Researcher: The target is a bacterial toxin: MRVVKETFGFDWDEGNREKPRSHGLTPEETEEAFFDENKVAFADWKHSAKEQRITLLGKTKKGRLLNITYMIRAKKIRIITARPINRKEVALYEKAA

The starting nanobody, numbered sequentially like the target, is: QVQLVETGGGLVQAGGSLRLSCATSGFLSSINWSGWYRQAPGKERELVASILSSGYTKYADSVKGRFTISRDNAKNTISLEMNSLKPDDTAVYYCNIILKSIFAETNWGQGTQVTVSS

Modelled complex:
């Protein structure tokens, strides 16, 4: 029997704080996408072996659609990459919404 | 909290079929993504099949055309139909999910053993 556990916020440090800024995103804007009621999340095929990575498609408060790769570490969300959504991903987001 | 229980594993001859089930304690409507993983002795766990709430499916090349993932809303189950089984499919199989409303940490359970004999 497996239990899905709750998360308790975001994990930012010097190792990941600047990742969103390479695409003109603040950490705060990046976090907003996680609270989009229409968000879509799916597992990352490449990193299923040791630590599960998850891809999120979500909208910021200003309506910007993001692709965010994250993992859960110590019950917190740790963002690995964040970028604007691409065209193929728009369909995945809109169809799930 | 959502609880997951894998069933349906067993011993089968090469070329045979098995159907795995993943029972959930919650409604499938609250689940964004579901997947089946497997882990053979001495190997890393690998994702073999996934399905989005939209119905979009994806498969590992090694199982494409032989395995089918599906959702059954009436039974709150996520199933993996495995056909044309090969000895290389021998592994412990695990299901996993991602919820729509919260991003929960997922713990791996015991899974269900599939053994394919030649």
């Amino acid at each position: 029997m497996r239990v899905v556990k709750e998360t308790f916020g975001f994990d930012w440090d010097e190792g990941n704080r600047e990742k969103p800024r390479s695409h003109g995103l603040t950490p705060e804007e990046t976090e907003e996408a996680f609270f989009d009621e229409n968000k879509v999340a799916f597992a990352d095929w490449k990193h299923s072996a040791k630590e599960q990575r998850i891809t999120l498609l979500g909208k910021t408060k200003k309506g910007r659609l993001l692709n965010i790769t994250y993992m859960i570490r110590a019950k917190k969300i740790r963002i690995i990459t964040a970028r604007p959504i691409n065209r193929k991903e728009v369909a995945l987001y809109e169809k799930a919404a | 909290q959502v609880q997951l229980v894998e069933t349906g594993g067993g011993l089968v001859q090469a070329g045979g079929s098995l159907r795995l089930s993943c029972a959930t304690s919650g409604f499938l409507s609250s689940i964004n993504w579901s997947g089946w993983y497997r882990q053979a002795p001495g190997k890393e766990r690998e994702l073999v099949a996934s399905i989005l709430s939209s119905g979009y499916t994806k498969y590992a090349d090694s199982v494409k055309g032989r395995f089918t993932i599906s959702r059954d809303n009436a039974k709150n189950t996520i199933s993996l139909e495995m056909n044309s089984l090969k000895p290389d499919d021998t592994a412990v199989y695990y299901c996993n999910i991602i919820l729509k409303s919260i991003f929960a940490e997922t713990n791996w359970g015991q899974g269900t053993q599939v053994t394919v004999s030649s």

Modeller: All structures and outcomes here are computed predictions, unconfirmed by experiment.

Researcher: The first trial is N32K. The binder's N32, in CDR1, hydrogen-bonds to the backbone of target K39 and touches V40. How well does the variant bind?

Modeller: Probably less well than before. No reliable pose emerges, so the cause is uncertain, though a positive charge may be unwelcome near target K39.

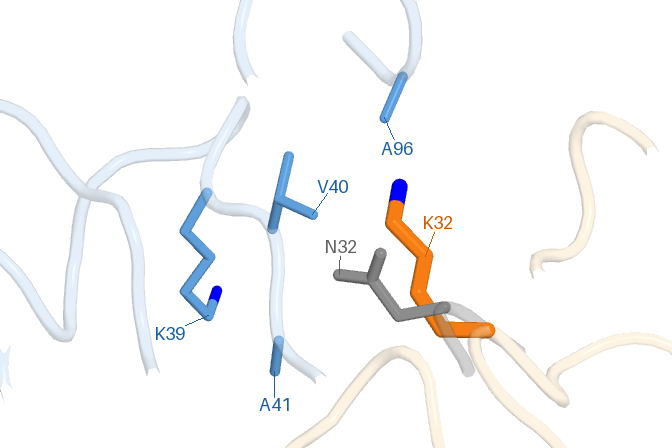
N32K near target K39, V40 and A41, with the old side chain gray, the new one orange and the target blue. These views use one predicted model apiece and draw its polar contacts as dashes; only those that persist from model to model count as bonds in the text.

Researcher: In CDR3, A104 rests against target V4 and K5. Does binding survive A104P intact?

Modeller: Yes, in the prediction. The pose shifts, bringing proline onto target I54 and I72 while the binder's N-terminus loses contacts. Gains and losses may cancel, and the starting design remains the parent.

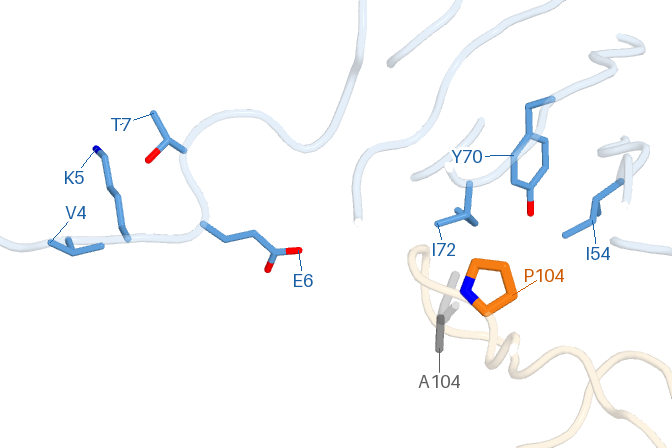
A104P with target V4, K5, I54 and I72.

Researcher: T106, also in CDR3, only grazes target R2, V4 and Q52. Does T106P raise, lower or preserve binding?

Modeller: It is predicted to preserve it. Proline settles against target Q52 and I54, but binder Q3 and L4 lose their hold on the target's N-terminus, perhaps another even trade. The parent stays.

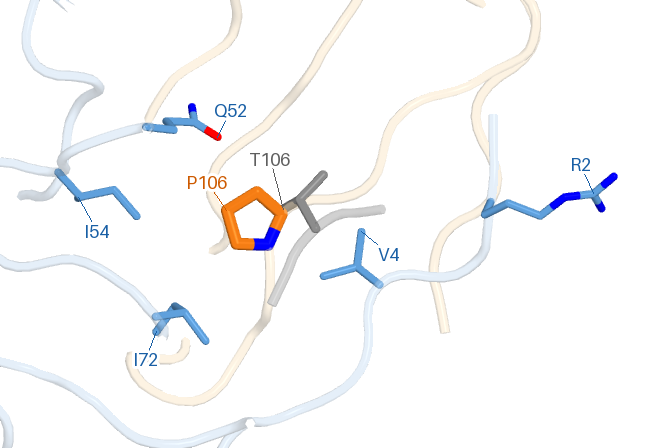
T106P with target R2, V4, Q52 and I54.

Researcher: Next is W33D+I98P+F103L+A104G. Binder W33 and I98 cover the target's A41–A43 strand and I54, F103 touches residues including F34, L56 and Y70, and A104 meets V4 and K5. Would binding be unaffected?

Modeller: No, predicted binding drops sharply, with no dependable pose. Stripping so much nonpolar surface is a plausible cause, but no single swap can be blamed.

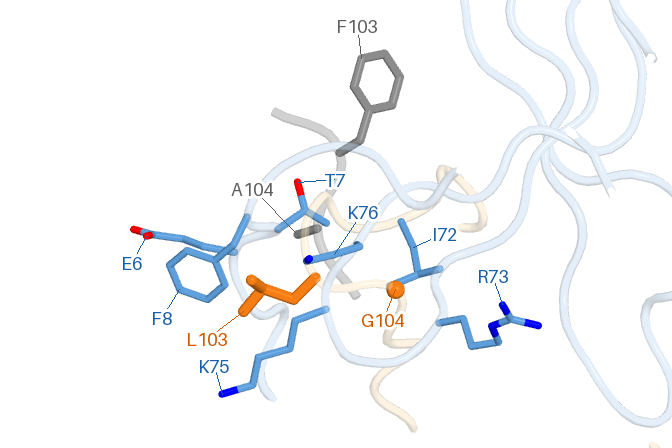
F103L and A104G laid onto the parent's pose, near target E6, T7, F8 and I72.

Researcher: Back to N32, beside target K39 and V40. If the binder carried N32Q, would binding get stronger?

Modeller: Yes, it is expected to. Glutamine touches target V40 and A41 and hydrogen-bonds to the A41 backbone, although some N-terminal framework contacts go. Its extra methylene probably lets a neutral amide reach further along the strand. This becomes the parent.

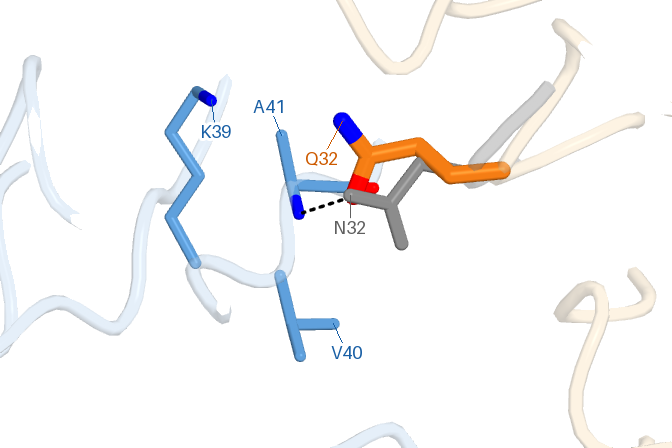
N32Q with target K39, V40 and A41.

Researcher: In this parent, F103 lies against target T7, F34, F35 and I77. Would you expect F103L to destabilise the complex?

Modeller: No, stability likely stays the same. The pose shifts, leucine meets target I72, and binder I98 and I102 pick up A43 and Y70. Those contacts may compensate for the missing ring. The swap is not kept.

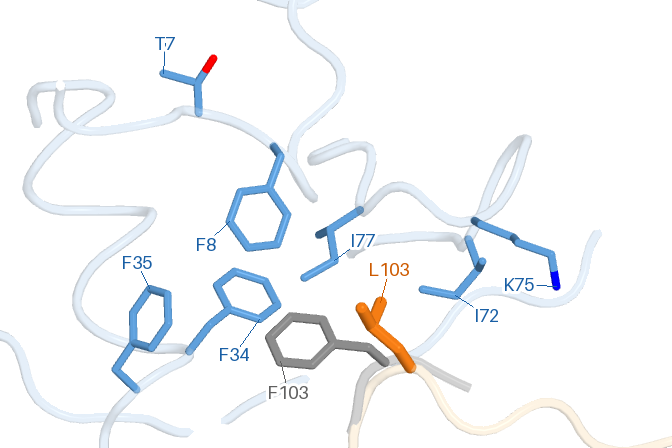
F103L with target F34, F35, I72 and I77.

Researcher: Now K100I+E105Q+T106S+N107K, all in CDR3. K100's backbone bonds to target K39, E105 touches I72, T106 has no steady partner and N107 brushes R2. How well does this bind?

Modeller: Probably far less well. In a shifted pose, I100 meets target K39 and A41 and S106 bonds to Q52, while Q105 and K107 hold nothing steadily. Binder Q32 and I98 stop packing against A41, which may contribute.

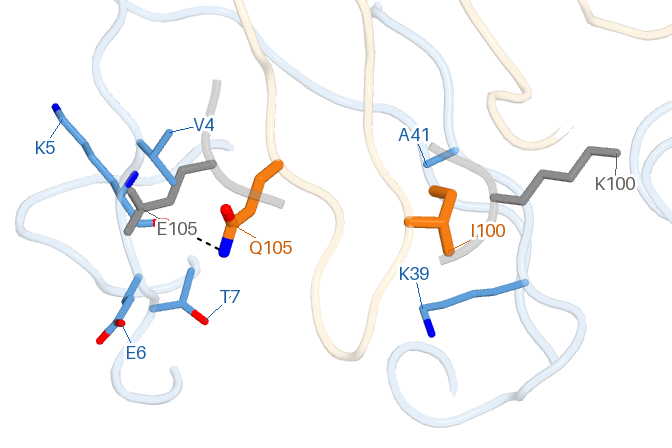
E105Q and K100I near target K5, K39 and A41, with the old binder laid onto the new pose.

Researcher: Does binding survive I31V+Q32N+K58E+I102P intact? I31 has no steady contact, Q32 holds target V40 and A41, K58 in CDR2 rests on W45, and I102 touches F34 and K39 and bonds to Y70 through its backbone.

Modeller: No, it weakens in the prediction. V31 stays uninvolved, E58 bonds to target W45 and P102 meets F34 and I77, but N32 only skims the strand. Undoing the earlier gain at 32 is one suspect.

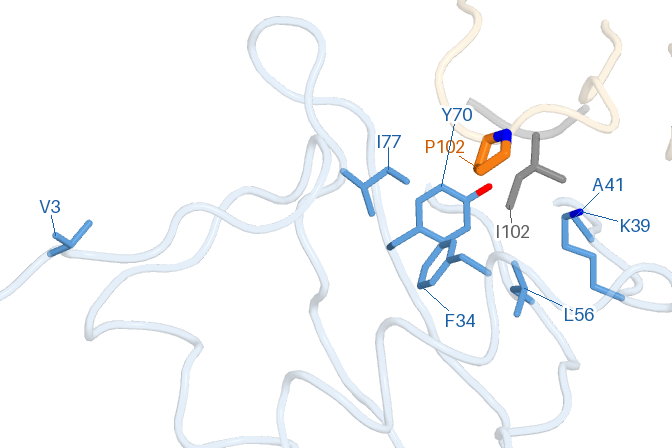
I102P with target F34, K39, Y70 and I77.

Researcher: On the Q32 parent, A104 hardly reaches target I72. Does A104P raise, lower or preserve binding here?

Modeller: It raises predicted binding. The pose shifts, and proline nestles against target K39, A41 and L56, its backbone bonding to Y70. Binder Q32 and S101 gain bonds to K39, and N96 to Q52. Proline restricts the backbone and may steady CDR3. Since it was neutral alongside N32, its benefit appears to depend on Q32. This is the new parent.

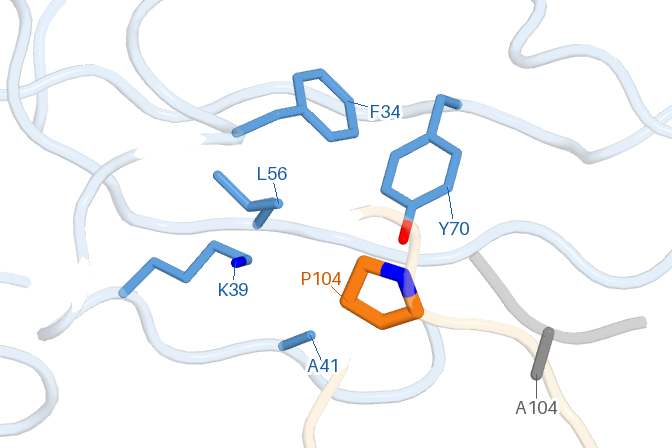
A104P near target K39, A41, L56 and Y70, with the old binder laid onto the new pose.

Researcher: Would L28E+W33H+Y59D+F103Y leave binding unaffected? L28 has no steady partner, W33 covers target F42 and A43, Y59 grazes W45, and F103 sits among F10, F34, F35 and I77.

Modeller: No, computed binding drops. Positions 28, 33 and 59 keep much the same contacts, but Y103 retains only target I77, and binder Y37 and N96 lose their bonds to Q52. A hydroxyl may suit that oily patch poorly, though it is not tested alone.

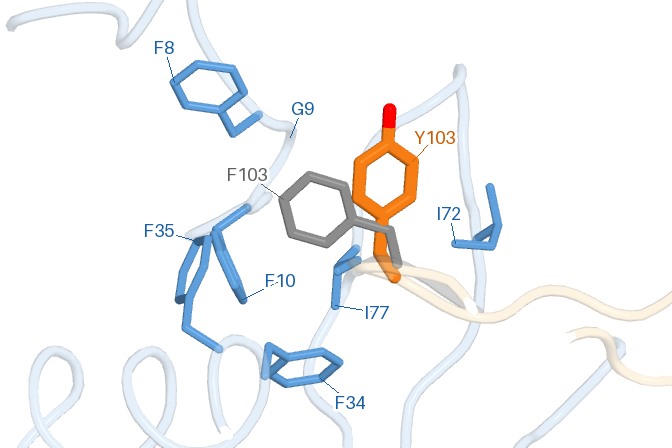
F103Y with target F10, F34, F35 and I77.

Researcher: Q32 now bonds to the backbone of target K39 and A41 and touches V40. Would Q32T strengthen binding?

Modeller: No, it is predicted to weaken greatly. Threonine touches only target A41, apparently too short to make the backbone bonds. The effect spreads to CDR3, where S101 loses target K39 and F103 loses F35 and I77.

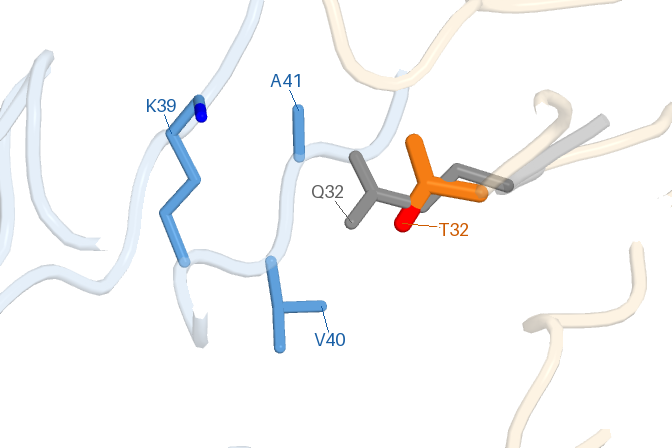
Q32T with target K39, V40 and A41.

Researcher: Would Q32N+L52F+S54N+I102P destabilise the complex? Besides Q32's hold on the strand, L52 and S54 in CDR2 touch target V40, F42 and K95, and I102 touches F35.

Modeller: Yes, it is likely much less stable. N32 keeps only target A41, F52 keeps only F42, N54 stays on K95, and P102 barely reaches F34 and K39. Both swaps at 32 and 52 give up V40, which may matter, but their shares cannot be separated.

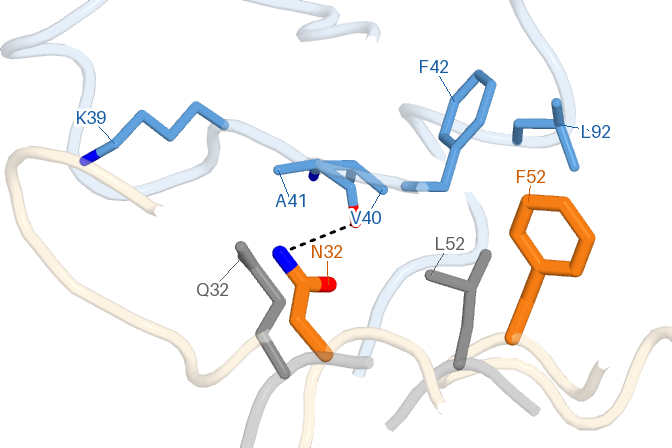
Q32N and L52F with target K39, V40, A41 and F42.

Researcher: Y56, in CDR2, leans on L92 in the target's C-terminal helix. After Y56F, how well does the binder bind?

Modeller: Probably about as well as before. Phenylalanine keeps that contact, suggesting the hydroxyl adds little. The parent is unchanged.

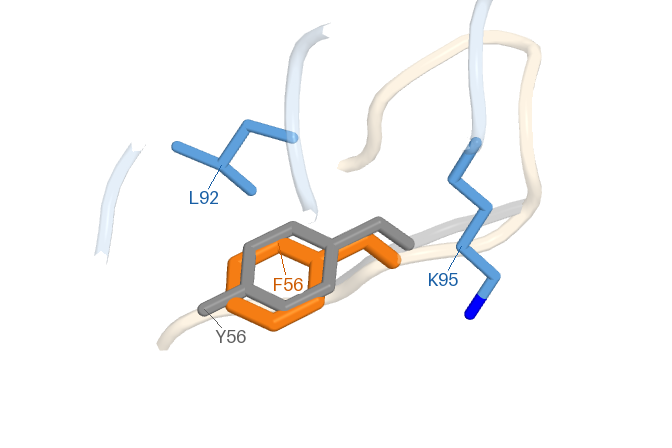
Y56F with target L92 and K95.

Researcher: The backbone of S101, in CDR3, bonds to target K39. Does binding survive S101E intact?

Modeller: No, the prediction is weaker. Glutamate finds no steady partner, despite the target lysine, and binder N96 loses its bond to Q52. The longer, charged side chain may disturb how the loop sits.

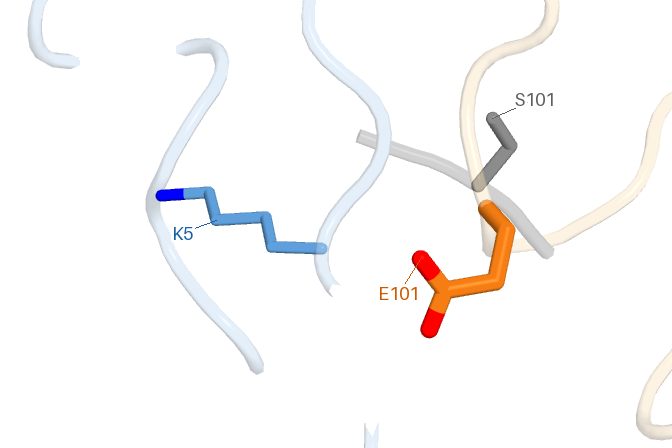
S101E with target K5.

Researcher: S50, in CDR2, just brushes target W45. Does S50N raise, lower or preserve binding?

Modeller: It should preserve it, by the prediction. Asparagine makes fuller contact with W45, but that seemingly adds little, so the parent stands.

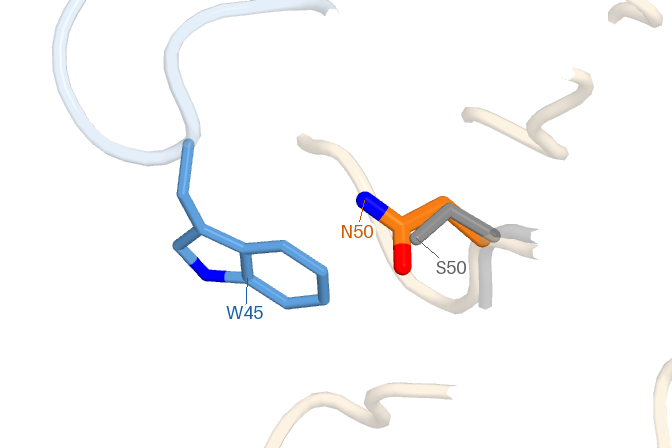
S50N with target W45.

Researcher: Would W33V+Y59M+S101D+N107E leave binding unaffected? W33 covers target F42 and A43, Y59 skims W45, S101 bonds to K39, and N107 has no steady contact.

Modeller: No, modelled binding falls steeply. V33 reaches only target F42, D101 keeps the backbone bond, and M59 and E107 hold nothing steadily. Binder Y37 also loses its bond to Q52. Removing tryptophan's broad ring may contribute.

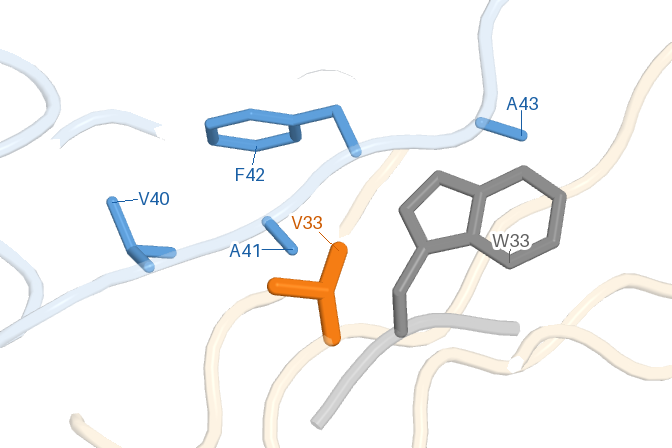
W33V with target V40, A41, F42 and A43.

Researcher: Would I98T+I102T+P104V+E105R strengthen binding? I98 touches target A41, F42 and I54, I102 touches F35, P104 meets K39, A41, L56 and Y70, and E105 rests on I72.

Modeller: No, it is expected to weaken drastically, and no credible pose appears. CDR3 becomes more polar and loses its proline, either of which could be responsible.

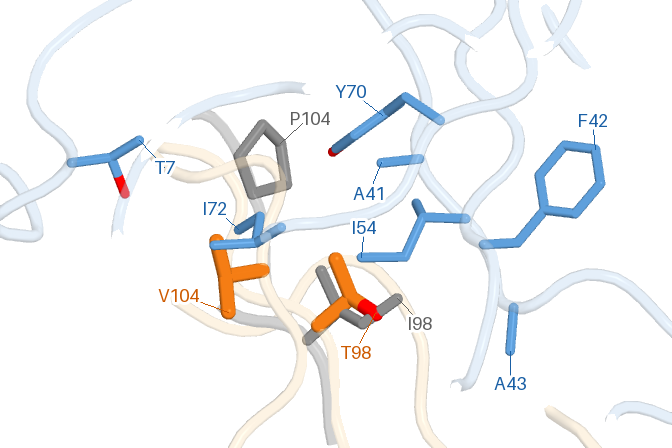
P104V and I98T laid onto the parent's pose, near target A41, F42, I54 and Y70.

Researcher: Would Y56I+I98F+F103T+P104G destabilise the complex? Y56 touches target L92, F103 occupies the patch around F35, and I98 and P104 hold the strands around A41.

Modeller: Yes, probably severely. Without a trustworthy pose I can only guess that flexible glycine, a polar residue at 103 and extra bulk at 98 together spoil the fit of CDR3.

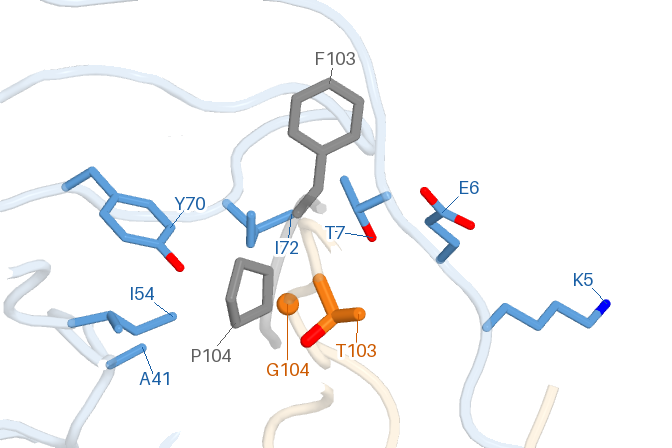
F103T and P104G with target T7, A41, Y70 and I72.

Researcher: Next is G55R+Y56F+E105R+T106P. G55 has no steady partner, Y56 touches target L92, E105 touches I72, and T106 lies against Q52 and I54, bonding to Q52. How well does this bind?

Modeller: Probably better than before, so it becomes the parent. R55 bonds to the backbone of target K95, F56 spreads over L92, K95 and A96, and binder L52 and S53 also engage A96. R105 and P106 keep their predecessors' neighbours. A firmer grip on the helix may explain the gain, but no swap earns sole credit. Y56F and T106P were each neutral on earlier parents.

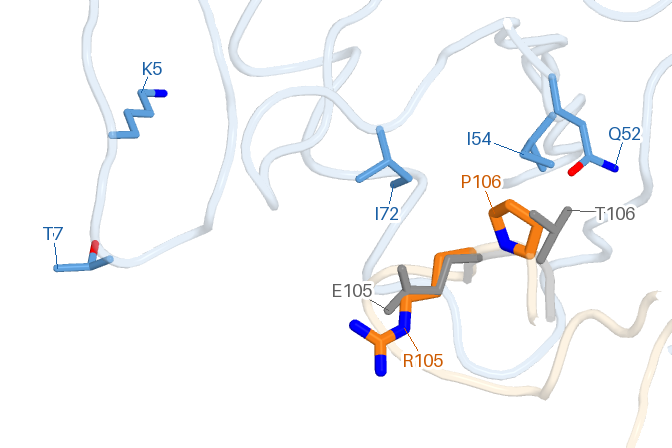
T106P and E105R with target Q52, I54 and I72.

Researcher: Which design is best overall?

Modeller: That one, carrying N32Q+G55R+Y56F+A104P+E105R+T106P. It has a confidently modelled interface and is predicted to bind far better than the start: QVQLVETGGGLVQAGGSLRLSCATSGFLSSIQWSGWYRQAPGKERELVASILSSRFTKYADSVKGRFTISRDNAKNTISLEMNSLKPDDTAVYYCNIILKSIFPRPNWGQGTQVTVSS

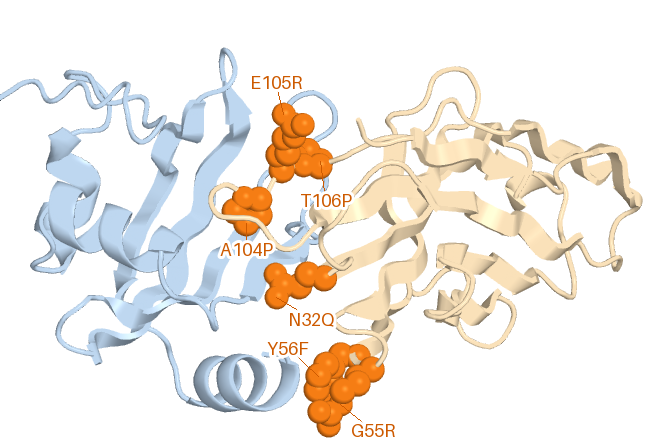
The final complex, with the target pale blue, the binder pale orange and side chains that differ from the start as orange spheres.

Researcher: What does this target want from a binder?

Modeller: The predictions favor glutamine at binder position 32, long and neutral enough to bond to the backbone of target K39 and A41. Alongside it they favor proline at 104, against target A41, L56 and Y70, and serine over glutamate at 101.

Nonpolar side chains appear to carry much of the rest: W33 and I98 over target F42 and A43, and F103 against F10, F35 and I77, with leucine tolerated at 103 on an earlier parent. In CDR2, the best design sets L52, R55 and an aromatic ring at 56 against the target's C-terminal helix, while Y37 and N96 bond to target Q52.

The predictions argue against lysine, threonine or a return to asparagine at 32. More tentatively, since these swaps only came in groups, they argue against shrinking W33, replacing I98 or P104, or adding polarity at 103.